The target is a DUF4304 domain-containing protein from Herbaspirillum: MIEKTKFKKIFGEVFSGSGFAKKGQRWLLPGKDAIVVVNLQKSDFAEKFYVNIGIWLRALGESEFPQENHCQIQVRLGSLFAEHVSLIDKACSLELAEQSDIDELLTILRERLVPFCRLSLTLEGLRQHAEAKLFVGALIFKQARDLLEIA

The starting binder is a nanobody: QVQLQESGGGLVQAGESLRLSCAASGGTSSINIMGWFRQAPGKEREFVASIYSSNGSTYAMDFVKGRFTISRDNSKNTLYLQMNSLKPEDTAVYYCAAAKRWLDLFDRDGDDYWGQGTQVTVSS

A model of the two together, with the target as the first chain:
């Protein structure tokens, strides 16, 4: 069991230490072609968090601090790295998470998510993610699919 | 707190049309997306179409594109699915769903609300 405030703090330190700018409960990484948004969403139904990633494509509209649920590409962490979904779910449960689960989550965030976000700042990087099947579990709006040249 | 009630299902012949309705009540002010899912016997539930309340944007799966149209009447908090050119493979229980976020609808344990479903049967 972990306190909500402690979880938020250790989660946010990953992104603050990695060059993201914080706006409320969002961490943003602006790039050449896109702005990546990581959002920590508290469940209204249970004592747990969801980790949401939004990618705002600059060619499709102007926004300085987009919300992840307005982005043309949206994915949940457990859908992005589906091989880790059970760990991610447990680590984000305030009642079930053990310290070892949280440590593994932080490793995933630092070693998988942050590099994913950095590569997502250009259209070329996003196309590489699509070729690597990282967007299979993502919402990608038609305009974004067209721009990225994916079906 | 949010309650969803589907209606408009029934038995129709292939090629005919049907309009489903979903009335939403309760604490609906935080709901930003509504959508339709369907489940045929022995199959996984599948997404059909969704609509954002904030801007009216819609998203629909390719297997229904051009045949089904999702819409919403904000004054009545009612979601619609107009189903044209129905085929026997459209036979399923159709469910209305609602959430604060699009991603909540696709997480198996997400923050979403569901109706009881309405049966659509399309005979050849």
């Amino acid at each position: 069991m972990i306190e909500k405030t402690k979880f938020k703090k250790i989660f946010g330190e990953v992104f603050s230490g990695s060059g993201f700018a914080k706006k409320g409960q969002r961490w943003l990484l602006p790039g050449k072609d896109a702005i990546v948004v990581v959002n920590l969403q508290k469940s209204d139904f249970a004592e747990k968090f969801y980790v949401n990633i939004g990618i705002w494509l600059r060619a499709l509209g102007e926004s300085e601090f987009p919300q992840e649920n307005h982005c043309q590409i949206q994915v949940r962490l457990g859908s992005l790295f589906a091989e880790h979904v059970s760990l991610i779910d447990k680590a984000c449960s305030l009642e079930l998470a053990e310290q070892s689960d949280i440590d593994e989550l932080l490793t995933i965030l630092r070693e998988r998510l942050v590099p994913f976000c950095r590569l997502s700042l250009t259209l070329e990087g996003l196309r590489q993610h699509a070729e690597a099947k990282l967007f299979v579990g993502a919402l990608i709006f038609k305009q974004a699919r067209d721009l990225l040249e994916i079906a | 707190q949010v309650q969803l009630q589907e209606s408009g299902g029934g038995l129709v012949q292939a090629g005919e049309s049907l309009r489903l309705s979903c009335a939403a009540s309760g604490g609906t002010s935080s709901i930003n997306i509504m959508g339709w899912f369907r489940q045929a016997p022995g199959k996984e539930r599948e997404f059909v179409a969704s609509i954002y309340s904030s801007n009216g944007s819609t998203y629909a799966m390719d297997f229904v594109k051009g045949r089904f149209t999702i819409s919403r009447d904000n004054s009545k908090n009612t979601l619609y699915l107009q189903m044209n050119s129905l085929k026997p493979e459209d036979t399923a229980v159709y469910y209305c769903a609602a959430a604060k976020r699009w991603l909540d609808l696709f997480d198996r344990d997400g923050d979403d609300y569901w109706g009881q479903g309405t049966q659509v049967t399309v005979s050849s």

The site spans target strands carrying Q41, Y50, N52 and Q74 to R76, helical residues E68 to H70, and loops bearing S43 to F45, L139 and F141. The nanobody initially meets it mostly through a highly charged CDR3, with Y52 reaching in from CDR2. Numbering is sequential along each chain, not an antibody scheme, and every mutation is on the binder. All structures and changes in binding here are computed, and none is measured.

Q: How does L103E affect recognition of the target?

A: Predicted recognition suffers. Binder L103, in CDR3, lies against target N52, Q74, V75 and R76. Glutamate keeps only R76, packing there and hydrogen bonding to its backbone, while binder D107 loses its salt bridge to that arginine. New contacts with target N69 and H70 do not compensate. A charged group seems a poor substitute for leucine's nonpolar fit, so the starting sequence remains the working design.

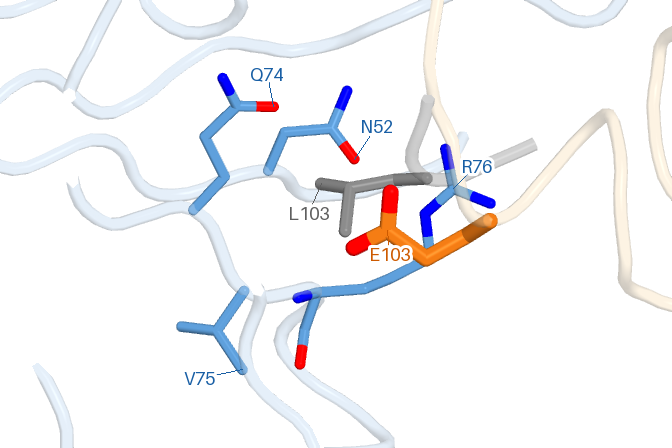
L103E beside target N52, Q74, V75 and R76, with the old side chain gray, the new one orange and target residues blue. Each close-up shows one of several predicted models, with close polar atoms joined by dashes; some don't hold up in repeat predictions, and the text doesn't count them.

Q: Does Y52H/K100L/R108Y/Y113N leave affinity intact?

A: No, predicted affinity drops sharply, and no reliable complex emerges. Binder Y52 hydrogen bonds to target Q74 and rests on F141, while binder Y113 rests on target F45. Binder K100 and R108 pair with target D44 and D89. This step shrinks the aromatics and removes those positive charges together, so no single mutation can be blamed.

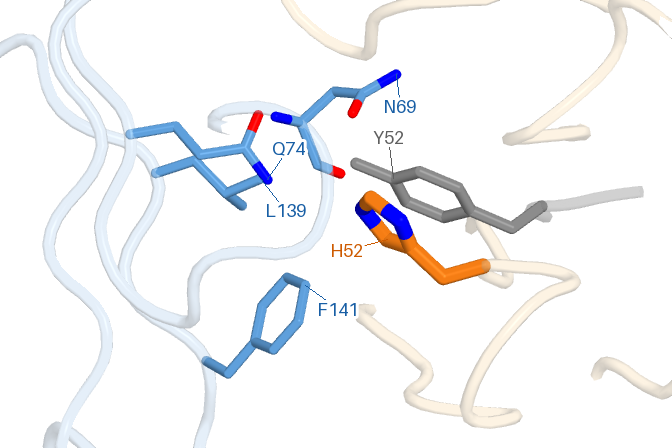
Y52H with target N69, Q74, L139 and F141.

Q: Y52R/K100H/L103D/D111Q would impair recognition. True?

A: True, predicted recognition is badly impaired, with no trustworthy pose. Charges replace binder Y52 and L103, both of which pack against the target, and histidine is a doubtful stand-in for K100 opposite target D44. Binder D111 normally hydrogen bonds to target S43, Y50 and the backbone of D44, an arrangement that the longer, neutral glutamine may not reproduce.

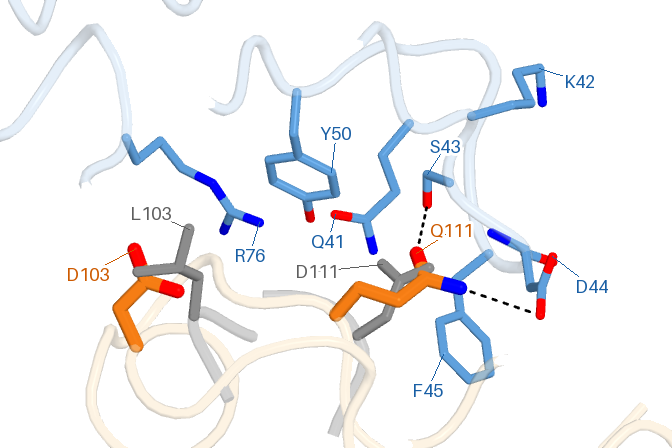
D111Q and L103D with target Q41 to F45, Y50 and R76.

Q: What would you expect from D107L?

A: Expect weaker binding in the model. Binder D107 forms a salt bridge with target R76, whereas leucine finds no lasting partner. The pose shifts, adding contacts elsewhere but pulling binder W102 off target L139 and binder L103 off target N52 and Q74. The charge pair probably helps seat CDR3 in this design.

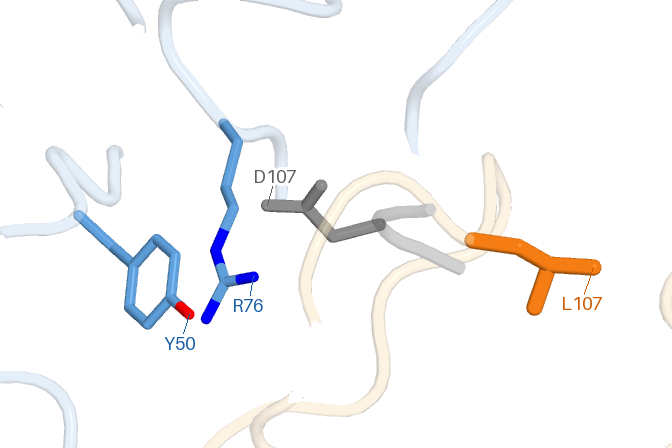
D107L with target Y50 and R76.

Q: Is Y52L/Y59E/D104Y/R108F better, worse or equivalent?

A: It is a far worse binder by prediction, and cannot be placed with confidence. Binder D104 hydrogen bonds to target Q41 and pairs with R76, and tyrosine cannot supply its charge. The step also removes the binder's Y52 hydroxyl and the R108 charge facing target D89, while binder Y59 only brushes target R145. Their separate effects are unknown.

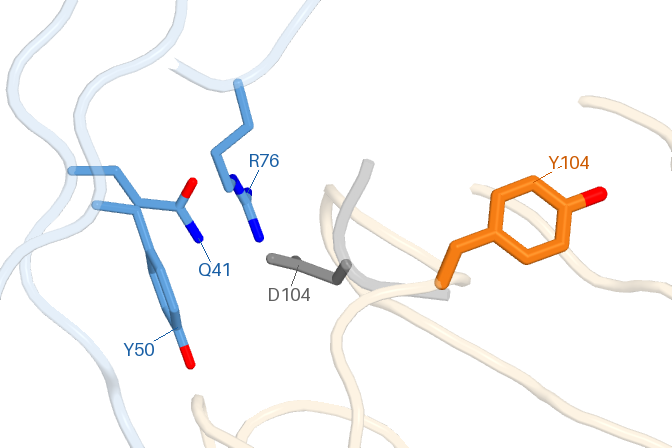
D104Y laid onto the earlier pose, with target Q41, Y50 and R76.

Q: Does D112A help or hurt?

A: It helps predicted binding, and the mutation joins the working design. Aspartate and alanine alike merely graze target F45, and binder Y52 even loses its packing on target F141, so the contacts do not explain the gain. One possibility is that an acidic CDR3 benefits from shedding a charge near the loop that carries target D44.

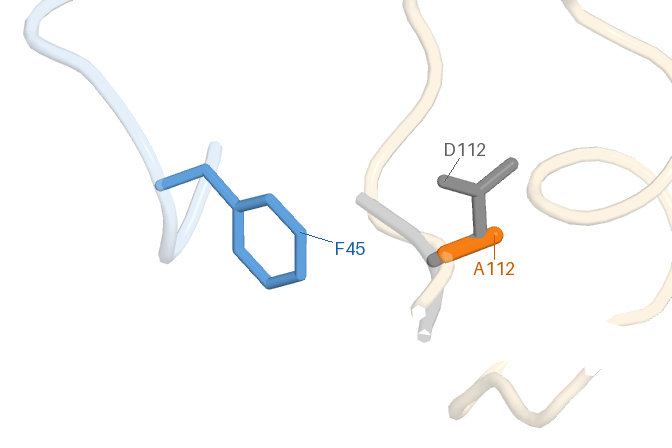
D112A with target F45.

Q: What does D107N/D109H/D111F/Y113P do to recognition?

A: Predicted recognition suffers greatly, leaving no dependable pose. Asparagine cannot keep binder D107's salt bridge to target R76, and phenylalanine cannot make D111's side-chain hydrogen bonds. Proline removes the ring lying on target F45 and constrains the backbone. Binder D109 holds target Y50 through its backbone, which histidine could in principle still do.

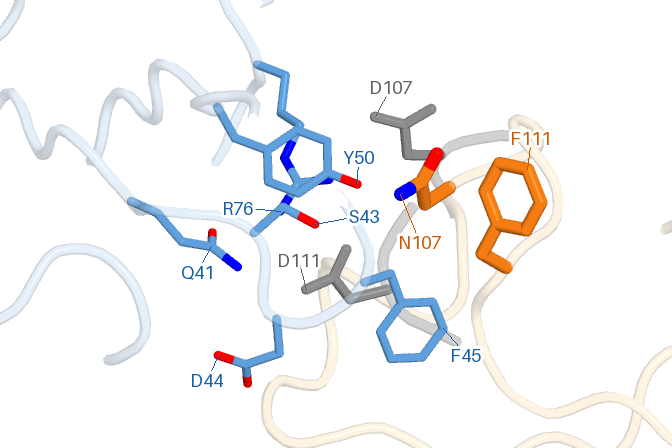
D111F and D107N laid onto the earlier pose, with target Q41, S43 to F45, Y50 and R76.

Q: Is affinity preserved with R101Y/D104G/G110R/D111N?

A: No, modelled affinity falls steeply and the placement becomes uncertain. The binder gives up R101's salt bridge to target E68 and D104's to target R76. Arginine may crowd the spot where binder G110 skims target F45, Y50 and R76. Asparagine resembles D111 in size but swaps a hydrogen bond acceptor for a donor. Any of these could contribute.

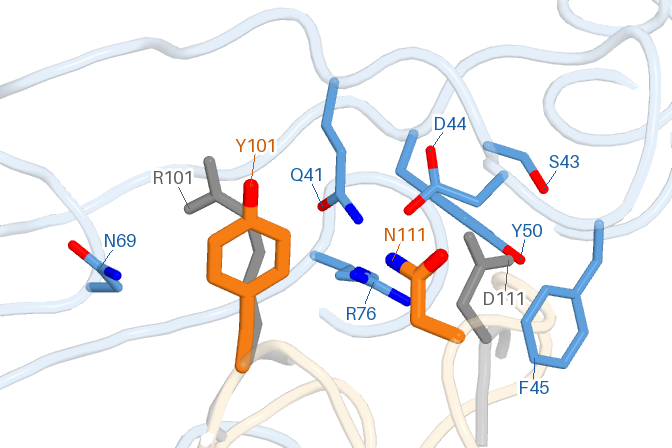
R101Y and D111N laid onto the earlier pose, with target Q41, S43 to F45, Y50, N69 and R76.

Q: N55M/K100S/R101F/D109S would impair recognition. True?

A: Not true; predicted recognition improves, and all four mutations enter the working design. Binder N55 has no stable partner, but methionine packs against target Q72 and F141. Binder S100 trades lysine's salt bridge to target D44 for a backbone hydrogen bond to N69, and binder S109 keeps the backbone bond to target Y50.

Binder F101 gives up arginine's salt bridge to target E68 and spreads over N52, E68, Q74, V75 and R76. As the pose shifts, it takes over much of the surface that binder L103 covered, leaving the leucine on target R76. Binder N32 also reaches target N69, and binder Y52 reaches target L139. Broader packing plausibly outweighs the lost charge pairs, but the credit belongs to the set.

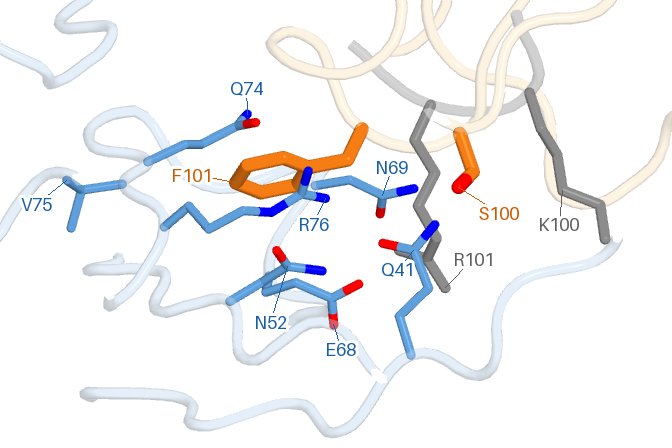
R101F and K100S with target Q41, N52, E68, N69 and Q74 to R76.

Q: What would you expect from Y52I/S100K/S109E/D111Y?

A: Expect much weaker predicted binding, with no convincing complex. Isoleucine removes the ring lying on target L139 and F141. Long, charged side chains replace the binder serines whose backbones bond to target N69 and Y50. Tyrosine also brings bulk to the position where binder D111 fits against target S43 to F45. The causes cannot be separated here.

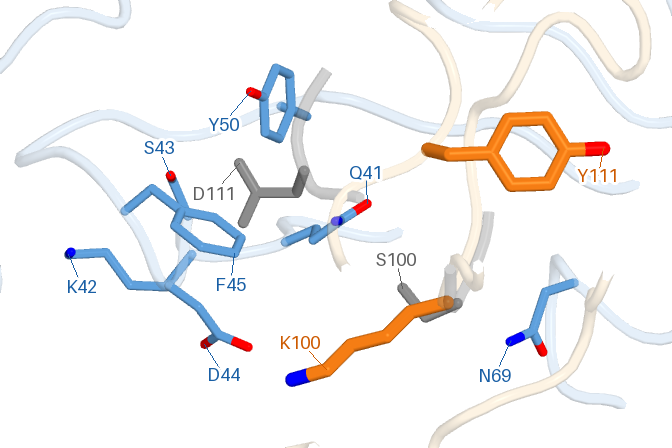
D111Y and S100K laid onto the earlier pose, with target Q41 to F45, Y50 and N69.

Q: Is S54D/S100I/F101L/D111Y better, worse or equivalent?

A: It is predicted to be far worse, again without a settled pose. Binder S54, which rests on target H70, gains a charge, and binder S100 gains a branched side chain by target N69. Leucine offers less surface than F101 to the target's strands. D111Y is shared with the previous step, which makes it a suspect without proving the case.

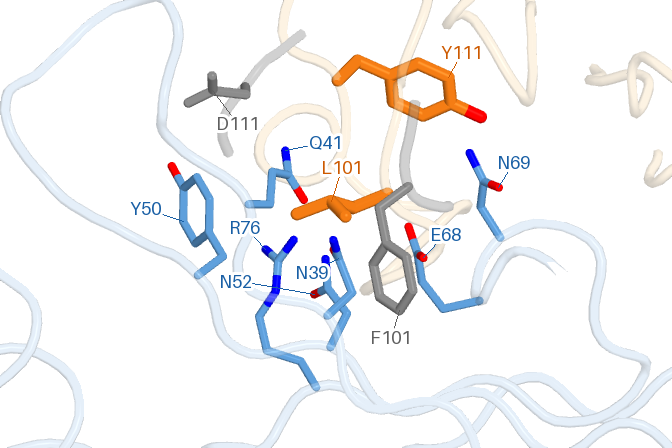
D111Y and F101L laid onto the earlier pose, with target N39, Q41, Y50, N52, E68, N69 and R76.

Q: Does L103F help or hurt?

A: It hurts predicted binding. Phenylalanine extends leucine's contact with target R76 to Q74 and V75, but binder F101 loses target Q74 and moves toward Q41 and N69. Binder S57 also leaves target F141. The rings may be competing for one surface, so a side chain can touch more while the whole interface fits less well.

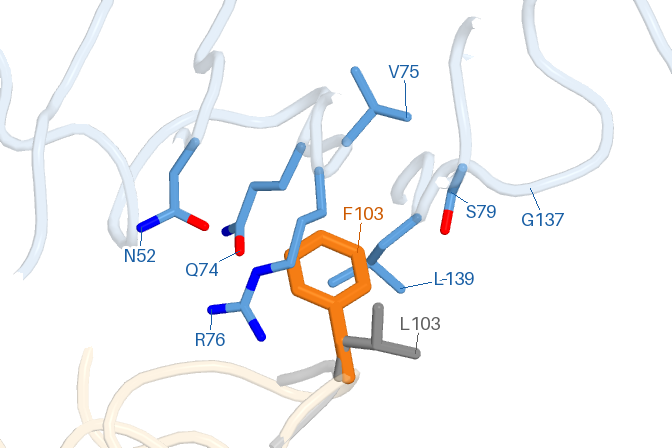
L103F with target N52, Q74 to R76, S79, G137 and L139.

Q: How does recognition respond to S53W/S54F/F101Y/L103F?

A: Predicted recognition suffers. Binder W53, like the serine, makes no lasting contact, and binder F54 simply stays on target H70. Binder Y101 hydrogen bonds to target N39, N52 and E68 but leaves Q74 to R76, which binder F103 covers. Meanwhile binder W102 loses target Q74 and A138. Since L103F is unfavorable alone, the tyrosine's own worth remains open.

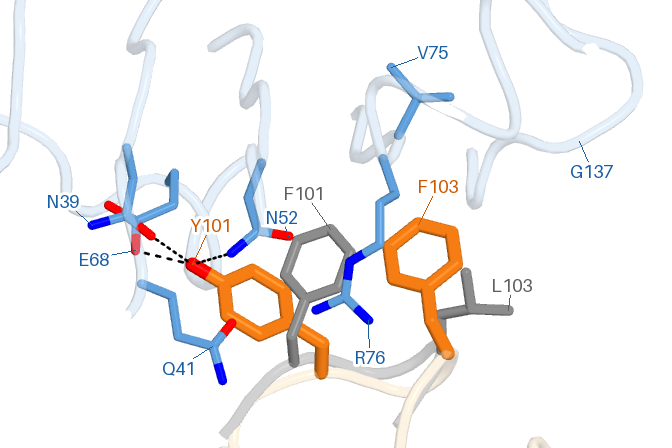
F101Y and L103F with target N39, Q41, N52, E68, V75, R76 and G137.

Q: Does F106P leave affinity intact?

A: No, computed affinity drops heavily, and no credible pose remains. Binder F106 has no persistent contact with the target, so lost contacts cannot explain this. Proline restricts the backbone and removes both an amide hydrogen and an aromatic ring, which may upset the CDR3 shape that presents the neighboring residues.

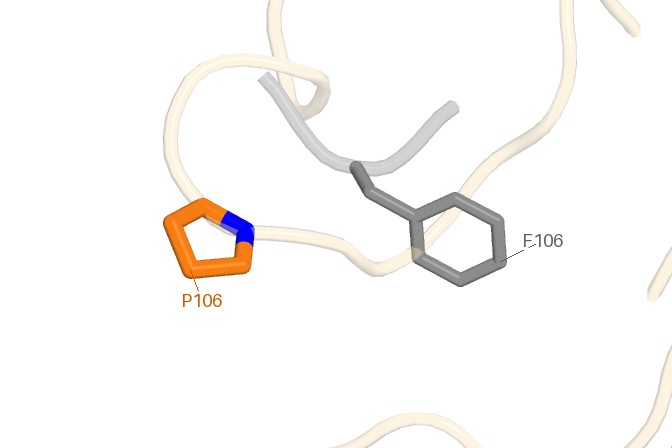
F106P laid onto the earlier pose, with no target residue close enough to be drawn.

Q: Y52I would impair recognition. True?

A: Not true; predicted recognition stays about level, and the working design keeps its tyrosine. Isoleucine holds target F141 but lets go of L139, while binder S30 and N32 gain contacts with target N69 and H70, respectively. The ring appears dispensable, so Y52I alone is unlikely to explain the failure of the earlier combination containing it.

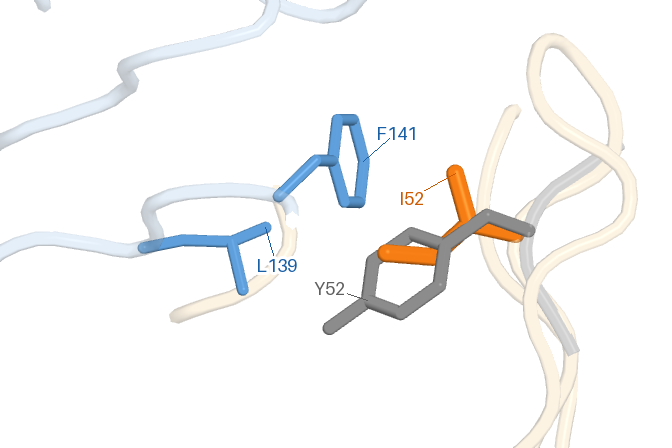
Y52I with target L139 and F141.

Q: What would you expect from Y113L?

A: Expect weaker binding, by prediction. Binder Y113 now hydrogen bonds to target D44 and packs against D44 and F45. Leucine has neither the hydroxyl nor the flat ring, and only brushes target F45. Being nonpolar is apparently not enough beside this loop.

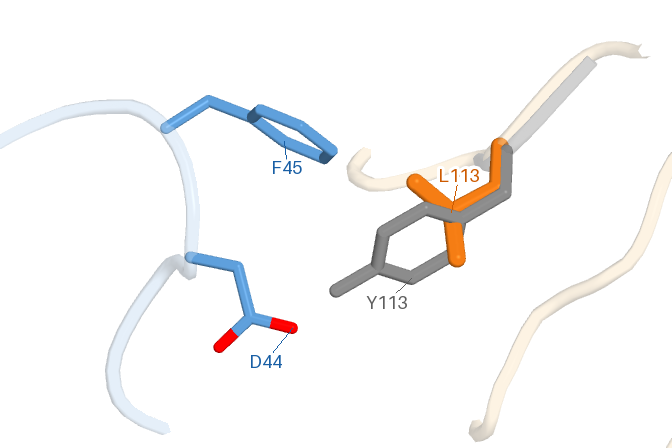
Y113L with target D44 and F45.

Q: Is D111W better, worse or equivalent?

A: It is a far worse binder in the model, with no secure placement. This step isolates position 111. Although the aspartate sits near the like charge of target D44, it hydrogen bonds to that residue's backbone and to target S43 and Y50, and nestles against F45. Tryptophan probably can neither fit nor accept those bonds. A need for aspartate's particular size and acceptors would also fit the failed combinations carrying glutamine, asparagine, phenylalanine or tyrosine here.

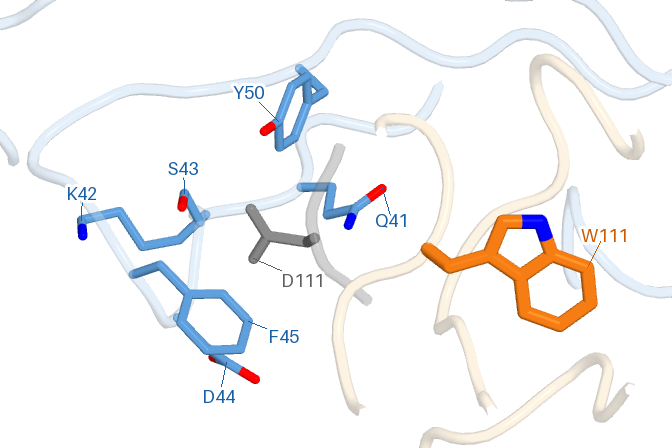
D111W laid onto the earlier pose, with target Q41 to F45 and Y50.

Q: Does Y52L help or hurt?

A: It hurts predicted binding. Like isoleucine, leucine keeps target F141 and loses L139, so that loss alone cannot explain the difference. Here binder S57 also leaves target F141, and binder F101 leaves target E68. The different branching of the two side chains may affect how their neighbors settle.

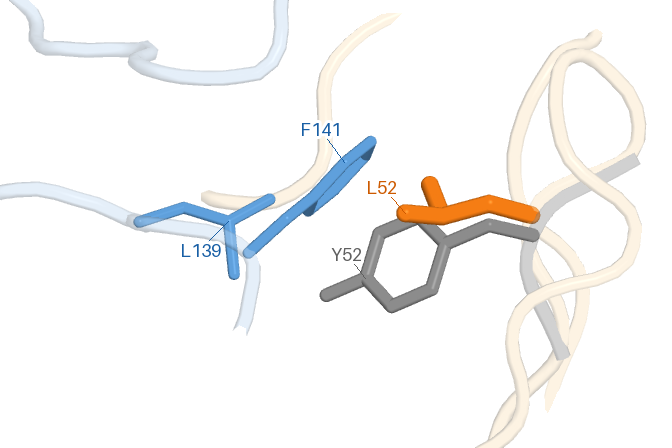
Y52L with target L139 and F141.

The best design overall carries N55M/K100S/R101F/D109S/D112A. It is predicted to bind far better than the start, with a confidently modelled interface.

Its sequence is: QVQLQESGGGLVQAGESLRLSCAASGGTSSINIMGWFRQAPGKEREFVASIYSSMGSTYAMDFVKGRFTISRDNSKNTLYLQMNSLKPEDTAVYYCAAASFWLDLFDRSGDAYWGQGTQVTVSS

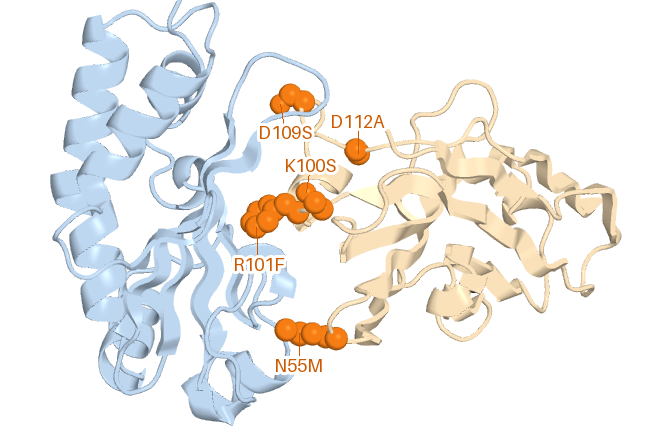
The final complex, with the target pale blue, the binder pale orange and side chains that differ from the start as orange spheres.

The predictions favor a binder that covers the target's strands around N52 and Q74 to R76 with well-fitted nonpolar side chains: F101 in the middle, L103 on target R76, and W102 reaching target A138 and L139. Around target F141 they favor M55 and either tyrosine or isoleucine at binder position 52. Serines at binder positions 100 and 109 allow backbone bonds to target N69 and Y50, though these serines, M55 and F101 are supported only as a group.

The polar parts of the site call for precise partners: binder D111 at target S43, D44 and Y50, binder Y113 against target D44 and F45, and binder D104 at target Q41 and R76. Alanine is preferred to aspartate at binder position 112. On the binder, the predictions argue against bulk at 111, glutamate or phenylalanine at 103, proline at 106, and leucine at 52, 113 or, at least in the starting pose, 107.